# Designing a minibinder for a molybdenum-pterin binding domain protein

Our target is a molybdenum-pterin binding domain-containing protein from Campylobacterales, and we may be looking at just one of its domains.

Target sequence: MNKLEAKVLKIKSKESLNLVSFSFNSKTLSMISLDLNEEIKEQKKVLLSVKPTNITLAKNFEGFLSSSNRLLGKIANIEIGELLSSVTCDVDGTFIEAIITTNSLEQMNLALEEEIILLFKASDLAILEVLND

Our starting minibinder has 65 residues: GLTPEDREKIKKQMELFARQGKAVVKAYKEAGNSKAGLRKVAFMLYVLVNHMEIYAERVQEKANQ

Co-folded model of the target and the binder:
Amino acid sequence: MNKLEAKVLKIKSKESLNLVSFSFNSKTLSMISLDLNEEIKEQKKVLLSVKPTNITLAKNFEGFLSSSNRLLGKIANIEIGELLSSVTCDVDGTFIEAIITTNSLEQMNLALEEEIILLFKASDLAILEVLND
Amino acid sequence: GLTPEDREKIKKQMELFARQGKAVVKAYKEAGNSKAGLRKVAFMLYVLVNHMEIYAERVQEKANQ
Repeated sequence: MNKLEAKVLKIKSKESLNLVSFSFNSKTLSMISLDLNEEIKEQKKVLLSVKPTNITLAKNFEGFLSSSNRLLGKIANIEIGELLSSVTCDVDGTFIEAIITTNSLEQMNLALEEEIILLFKASDLAILEVLND
Repeated sequence: GLTPEDREKIKKQMELFARQGKAVVKAYKEAGNSKAGLRKVAFMLYVLVNHMEIYAERVQEKANQ
């Protein structure tokens, strides 16, 4: 499972929904959540996760994207299956897995060491736990 | 196997899901016959289900240690 160590920046709440921003390797991530654990406050360290199947990979893309979370990484590993392939990306020392169709992998001509953009929605990001110092 | 710390973290998360479920029920009651209110409820369910699915993998990971 993907694990991203981050720090809570801001929490904006409206009617049982919370928009939470995080600092992750000098980038900002966003999450939409229902009620938060009471320990979740600004500056708290947390462990985040996003499903590999909810990560879109992009390169050479022109246009506008609604995905709130965008990370630049480098392809560190590719595991090819018959229908599904796993692409592991190095994002500033954090390894993040995306699962895509093997057809997409081939059409994109993805290769090791290639720069790639990882995209995922704020509604796909979750807090696993609070990290204590 | 699960440490006492892991069991406590899992317990707290289960209690949080229960509170979140109650928030969804409250939103449903407030929606009445409103299309906008029911769309909000559907979105809340999507967010909750996604978080529960991610956390189920975490629990399975800890069980397999």

The site is mostly strands and loops. The target offers hydrophobic side chains, including L17, I32, L34 and L128, alongside the acids D35, D124 and E129 and the lysines K3 and K51. The binder meets it with two helices.

All our structures are models, so every binding effect is a prediction rather than a measurement. Each design alters the working design, our best so far, and replaces it only if predicted to be better.

## E53M/Y55I

What E53M/Y55I does to predicted binding is reduce it sharply. Binder E53, on the second helix, forms a salt bridge with target K51, while binder Y55 only grazes target L128. Methionine cannot pair charges, which may matter, but the model finds no reliable placement for this variant, so we have no new contacts to inspect.

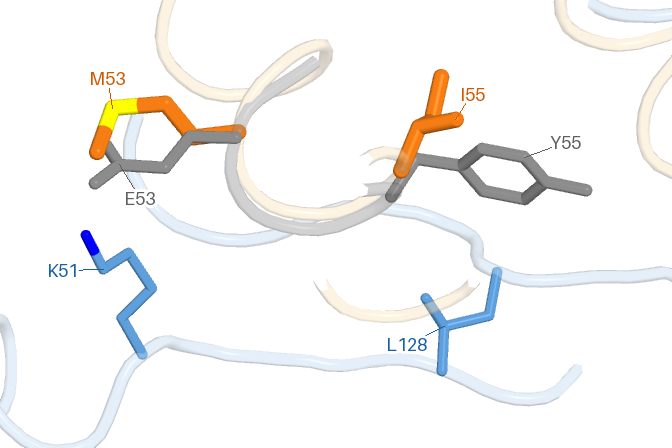
E53M/Y55I beside target K51 and L128, with old side chains in gray, new ones in orange and target residues in blue. Only one of the repeated predictions is pictured each time, with dashes for its possible hydrogen bonds; the description keeps to bonds found in a majority of the models.

## A23G/F43L

With A23G/F43L, the binder is predicted to grip about as well as before. Glycine gives up a faint touch on target S16. Binder F43 rests against target L17 and I32, whereas leucine only brushes L17. The aromatic ring therefore seems dispensable, though we keep the starting design.

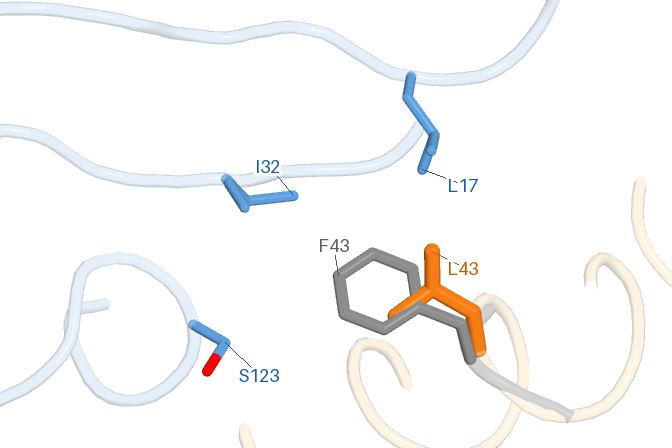
F43L with target L17, I32 and S123.

## A23L/K40L

Due to A23L/K40L, the modelled interaction is greatly reinforced. On the first helix, binder L23 reaches target D35, which also gains a salt bridge from binder R19. On the second, binder K40 gives up its salt bridge and backbone hydrogen bond to target E15, and its replacement lightly touches target L17. Leucine may suit that greasy neighbor better, but we cannot divide the credit. This becomes our working design.

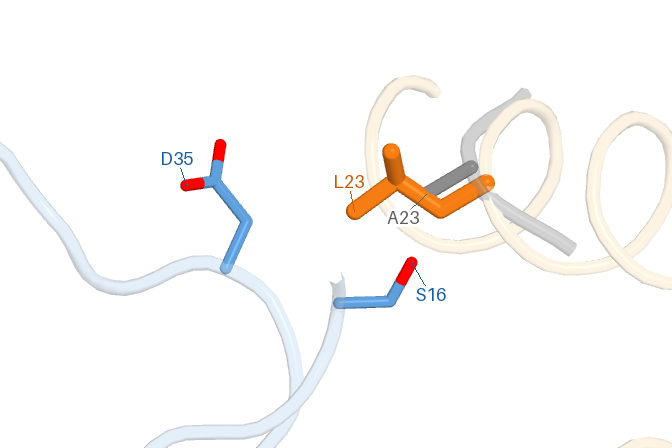
A23L with target S16 and D35.

## M44Y/E61V

The M44Y/E61V variant shows greatly reduced predicted binding. Binder M44 lies against target L34, and tyrosine extends that contact to target S16 and L17. Valine, meanwhile, loses binder E61's salt bridge to target K3. The missing charge pair or the bulkier ring could be responsible; touching more of the target is no guarantee of improvement.

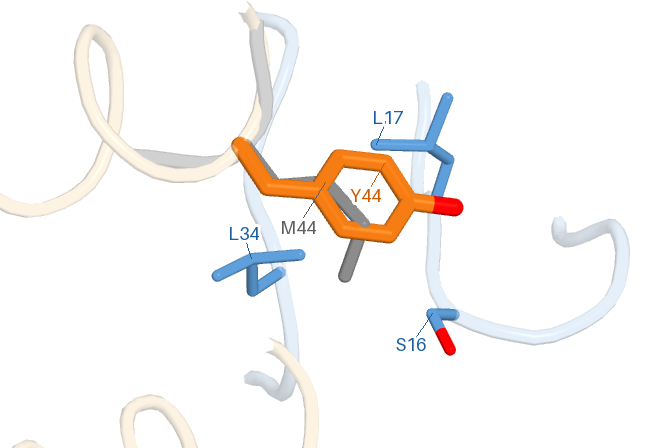
M44Y with target S16, L17 and L34.

## L40A/V47N

In the presence of L40A/V47N, modelled binding appears much diminished. Alanine at binder position 40 no longer reaches target L17. Binder V47 sits lightly against target I32 through L34, and asparagine instead hydrogen-bonds to the I32 backbone. Binder Y46 also loses its hydrogen bond to target D124. The new bond plausibly fails to repay putting a polar amide on a largely hydrophobic patch.

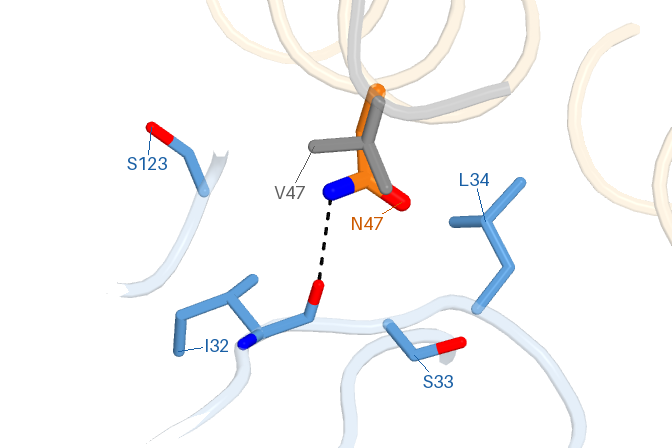
V47N with target I32, S33, L34 and S123.

## L23M/N50D

Next comes L23M/N50D, predicted to bind far more loosely than the working design. Methionine keeps the contact with target D35 and adds S16. Binder N50 hydrogen-bonds to the backbone of target D124; aspartate turns to target K51 and N54, but leaves a negative charge near D124. That repulsion may contribute, as may binder H51 losing its hydrogen bond to the target I127 backbone.

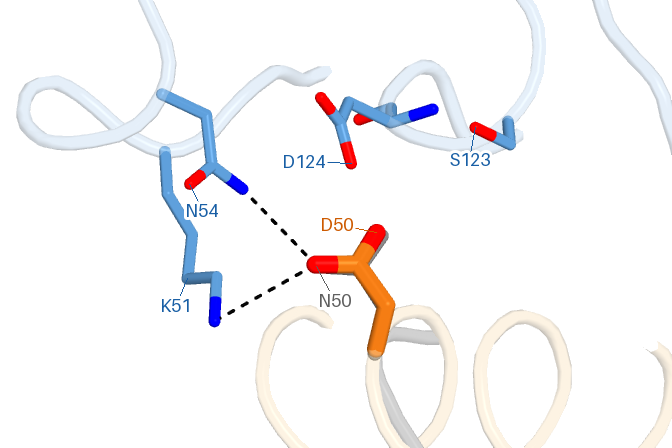
N50D with target K51, N54, S123 and D124.

## M44E/E57V

What M44E/E57V does to computed binding is weaken it severely. Binder M44 covers target L34, and binder E57 lies along target M1. The variant has no dependable docked arrangement, so we can only infer that a carboxylate suits the leucine poorly, or that valine is too short to stand in for E57.

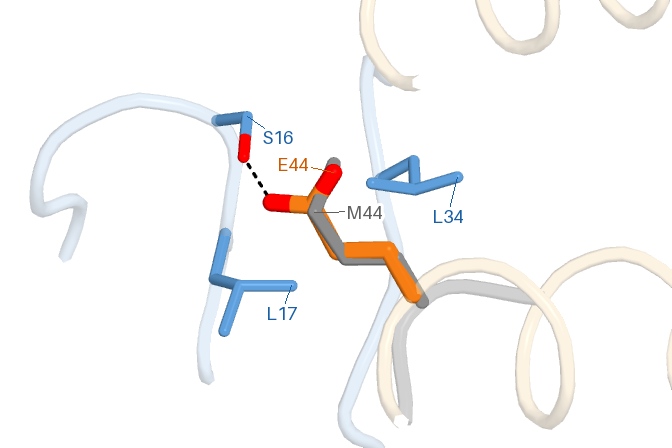
M44E with target S16, L17 and L34.

## L23A/F43L/E53D

With L23A/F43L/E53D, the binder is predicted to grip better. Binder position 23 returns to alanine and leaves target D35, so that leucine is not essential here. Binder L43 withdraws from target L17, I32 and S123, while binder V47 settles onto I32. The shorter D53 keeps the salt bridge to target K51. These contacts do not clearly explain the gain, but we carry all three changes forward.

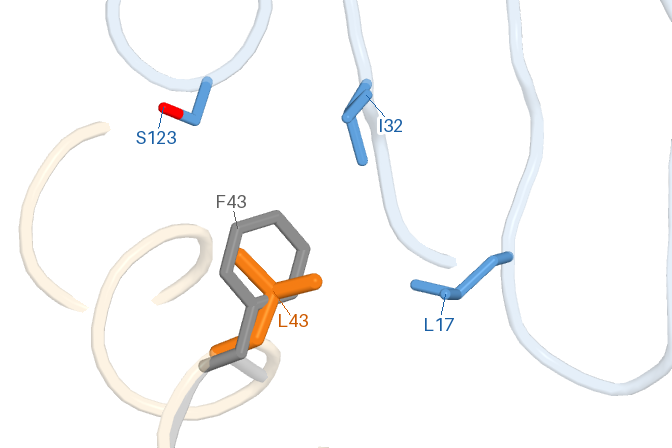
F43L with target L17, I32 and S123.

## L16I/R19L/Y46H

Under L16I/R19L/Y46H, the predicted interaction is essentially undisturbed. Binder L16 spans target D35, L36 and N37, while isoleucine holds only N37. Binder R19's salt bridge to D35 disappears. Histidine preserves binder Y46's contact with target S123 and its hydrogen bond to D124, suggesting that either polar ring can serve. The working design stays.

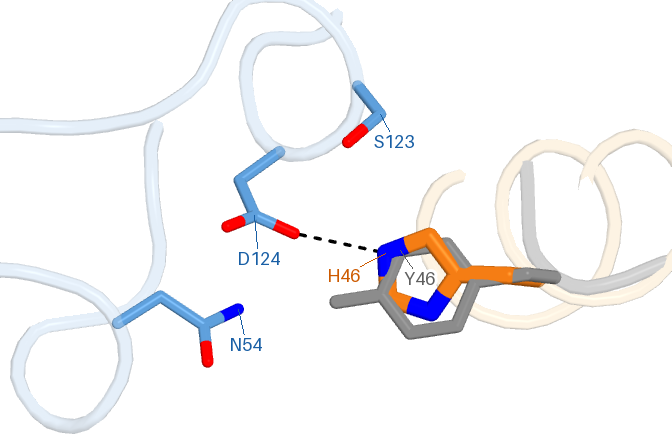
Y46H with target N54, S123 and D124.

## I54W/E57V

The I54W/E57V variant shows a steep fall in predicted binding. Binder I54 fits against target S49 and K51, and binder E57 against target M1, but the variant cannot be placed with confidence. Tryptophan may be too large. Then again, E57V has now appeared twice with this result, so it is also a suspect.

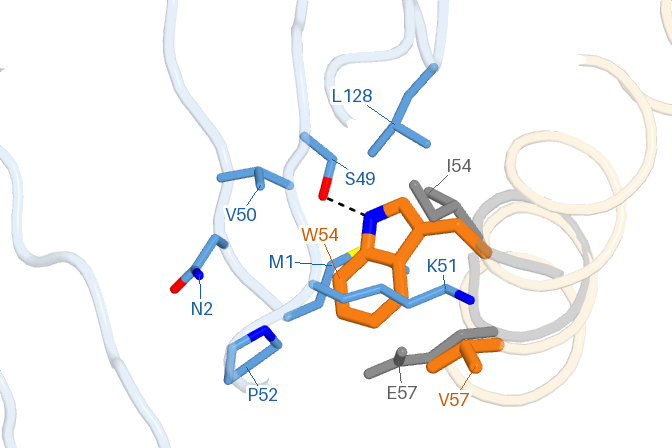
I54W/E57V with target M1, S49, K51 and neighboring residues.

## R19V/K62R

In the presence of R19V/K62R, modelled binding appears unaffected. Valine replaces binder R19's salt bridge to target D35 with simple packing. Binder K62 only skims target E129, whereas arginine forms a salt bridge with it. The effects may cancel, or both may be small. We adopt neither change.

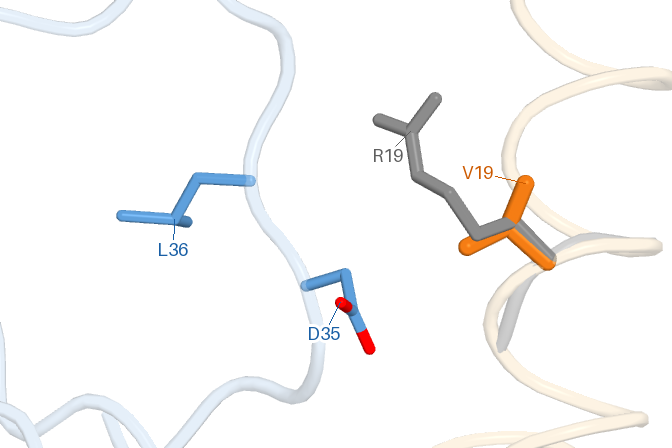
R19V with target D35 and L36.

## D53S/E61D

Now consider D53S/E61D, computed to be a much looser binder. Serine reduces binder D53's salt bridge with target K51 to a hydrogen bond. Binder E61 touches target M1 and pairs with K3, but aspartate, one carbon shorter, holds neither. Giving up both charge pairs probably explains the loss.

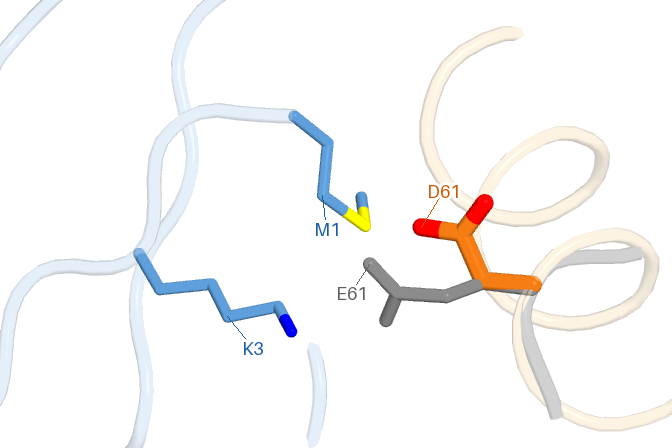
E61D with target M1 and K3.

## Q20N/A23N/V47W

What Q20N/A23N/V47W does to predicted binding is cut it drastically. Binder Q20 lies against target L34 and hydrogen-bonds to the D35 backbone, binder A23 grazes target S16, and binder V47 meets target I32 and S33. No trustworthy complex emerges for the variant. The shorter amide at position 20 may fall short, or tryptophan may crowd the strand.

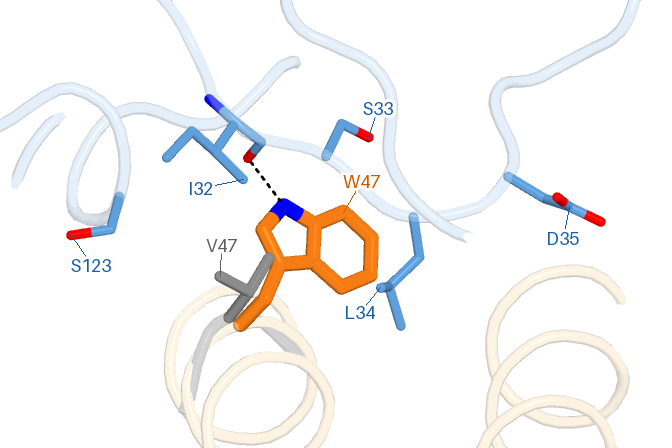
V47W with target I32, S33, L34, D35 and S123.

## L16A/V24A

With L16A/V24A, the binder is expected to grip worse. Alanine removes binder L16's hold on the target's D35 to N37 loop, and binder V24's light touch on target L34 goes too. Binder Q20 also loses its hydrogen bond to the D35 backbone, so these hydrophobic side chains may help seat the first helix.

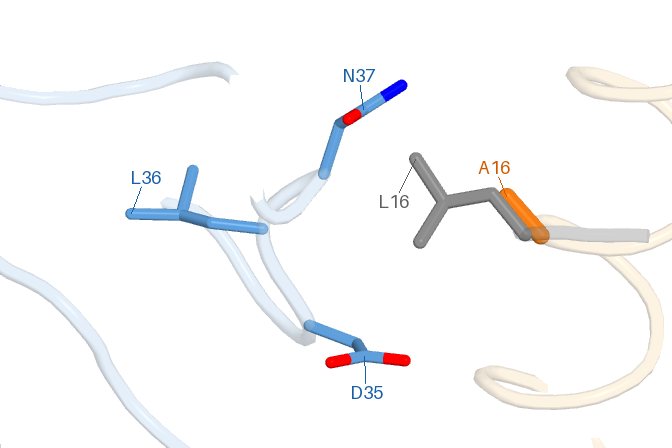
L16A with target D35, L36 and N37.

## L16Y/Q20S/Y55V

Due to L16Y/Q20S/Y55V, the modelled interaction is badly undermined. Tyrosine at binder position 16 keeps target D35 but leaves L36 and N37. Serine still touches target L34, but lacks binder Q20's backbone hydrogen bond, and valine drops the faint contact with target L128. The first helix gains contacts elsewhere, which apparently do not make up for its weaker hold on the loop.

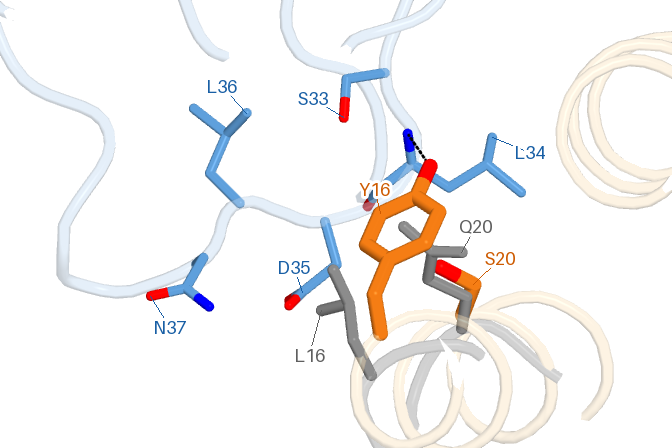
L16Y/Q20S with target S33 through N37.

## L48Y/H51V/D53W

The L48Y/H51V/D53W variant shows reduced predicted binding. Tyrosine firms up binder L48's slight contact with target L34. Valine retains binder H51's packing against target A126 but cannot make its hydrogen bond to the I127 backbone. Tryptophan lies against target K51 without a salt bridge. Packing alone seems a poor substitute for these polar interactions.

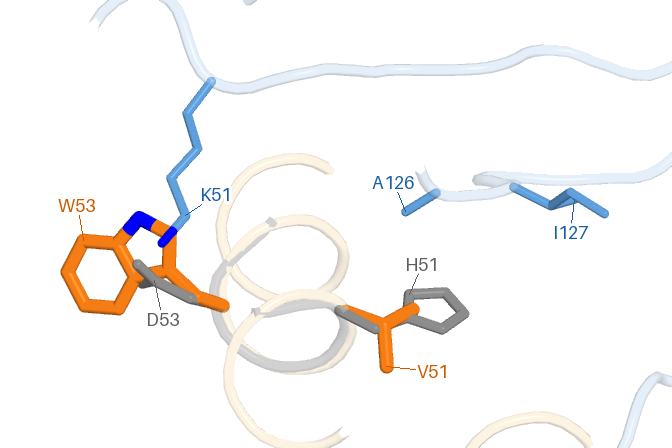
H51V/D53W with target K51, A126 and I127.

## I10V/R58Y

In the presence of I10V/R58Y, computed binding appears enhanced. Binder position 10 has no lasting target contact either way. Binder R58 touches target M1 and L128 and pairs with E129, but puts a positive charge near target K3. Tyrosine removes that repulsion, spreads across target M1, K3, L47, L128 and E129, and hydrogen-bonds to E129. It is the likelier source of the gain, though never tested alone. Both changes enter the working design.

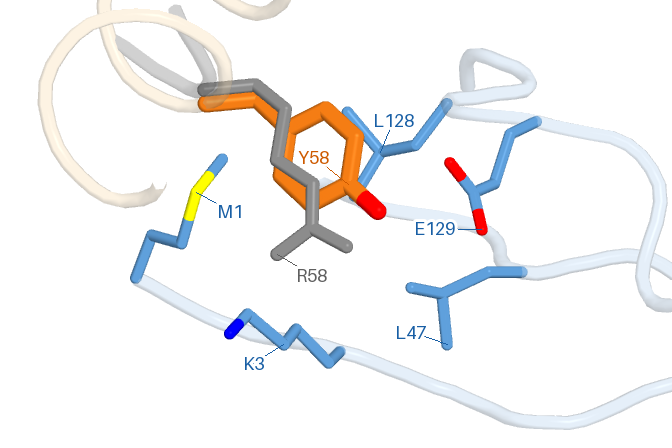
R58Y with target M1, K3, L47, L128 and E129.

## H51S/E61V

Here we evaluate H51S/E61V, and it is predicted to be a looser binder. Serine scarcely reaches target A126 and loses binder H51's hydrogen bond to target I127. Valine still touches target M1, but gives up binder E61's salt bridge to K3. Either lost interaction could account for the decline.

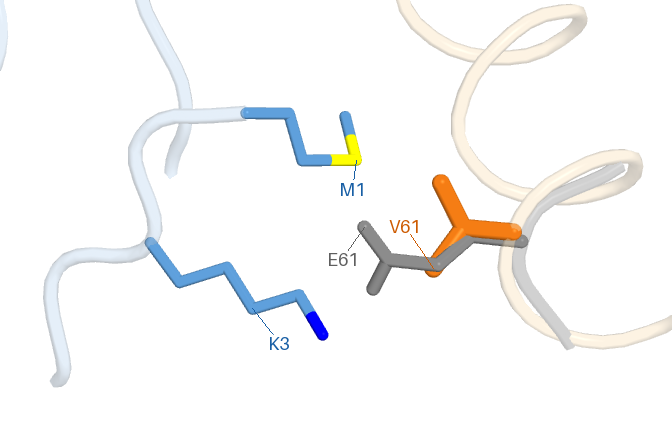
E61V with target M1 and K3.

## L43F/Y55F/E61D

What L43F/Y55F/E61D does to modelled binding is lower it greatly. Binder F43 packs against target I32 and S123 as binder V47 loses both, hinting that they compete for space. Binder F55 grazes target L128 just as tyrosine does. Binder D61 keeps the salt bridge to target K3 but leaves M1. These modest shifts do not fully explain so large a drop.

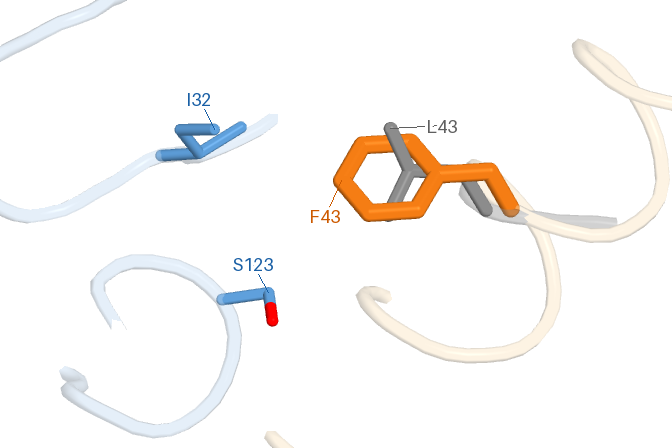
L43F with target I32 and S123.

## What this target wants

Our best design carries I10V/K40L/F43L/E53D/R58Y. Its modelled interface is confident, and its predicted binding is far better than the start's.

Final sequence: GLTPEDREKVKKQMELFARQGKAVVKAYKEAGNSKAGLRLVALMLYVLVNHMDIYAEYVQEKANQ

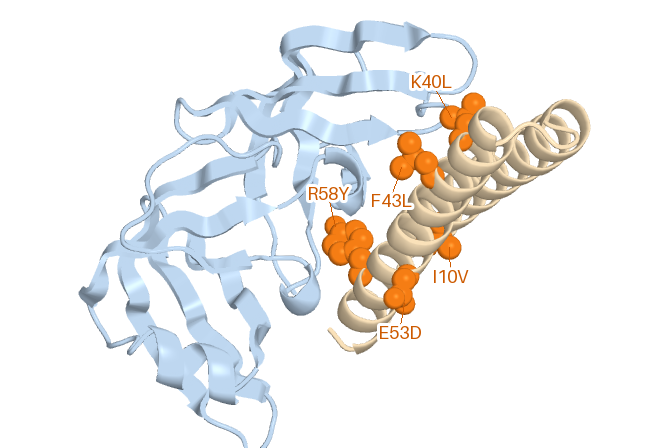
The final complex, with the target in pale blue, the binder in pale orange and side chains that differ from the start as orange spheres.

Because changes come in groups, our conclusions about single positions are inferences. On the binder's first helix, the predictions favor L16 and Q20 holding the target loop around D35, while positions 19 and 23 allow more freedom. On the second, they favor moderately sized hydrophobic residues: binder L40, M44 and V47 facing target L17, L34 and I32, with L43 beside them and I54 against target K51.

They also favor specific polar partners. Binder position 46 takes tyrosine or histidine toward target D124, and binder N50 and H51 hydrogen-bond to the target backbone. An acid at binder position 53 pairs with target K51. Near the target's termini, binder E57 lies on M1, E61 pairs with K3, and a neutral aromatic at position 58 covers the patch around L128 while hydrogen-bonding to E129.

The predictions argue against placing like charges beside target K3 or D124, putting bulky or polar residues at binder positions 44 and 47, and shortening the side chains that reach the target's backbone or its K3.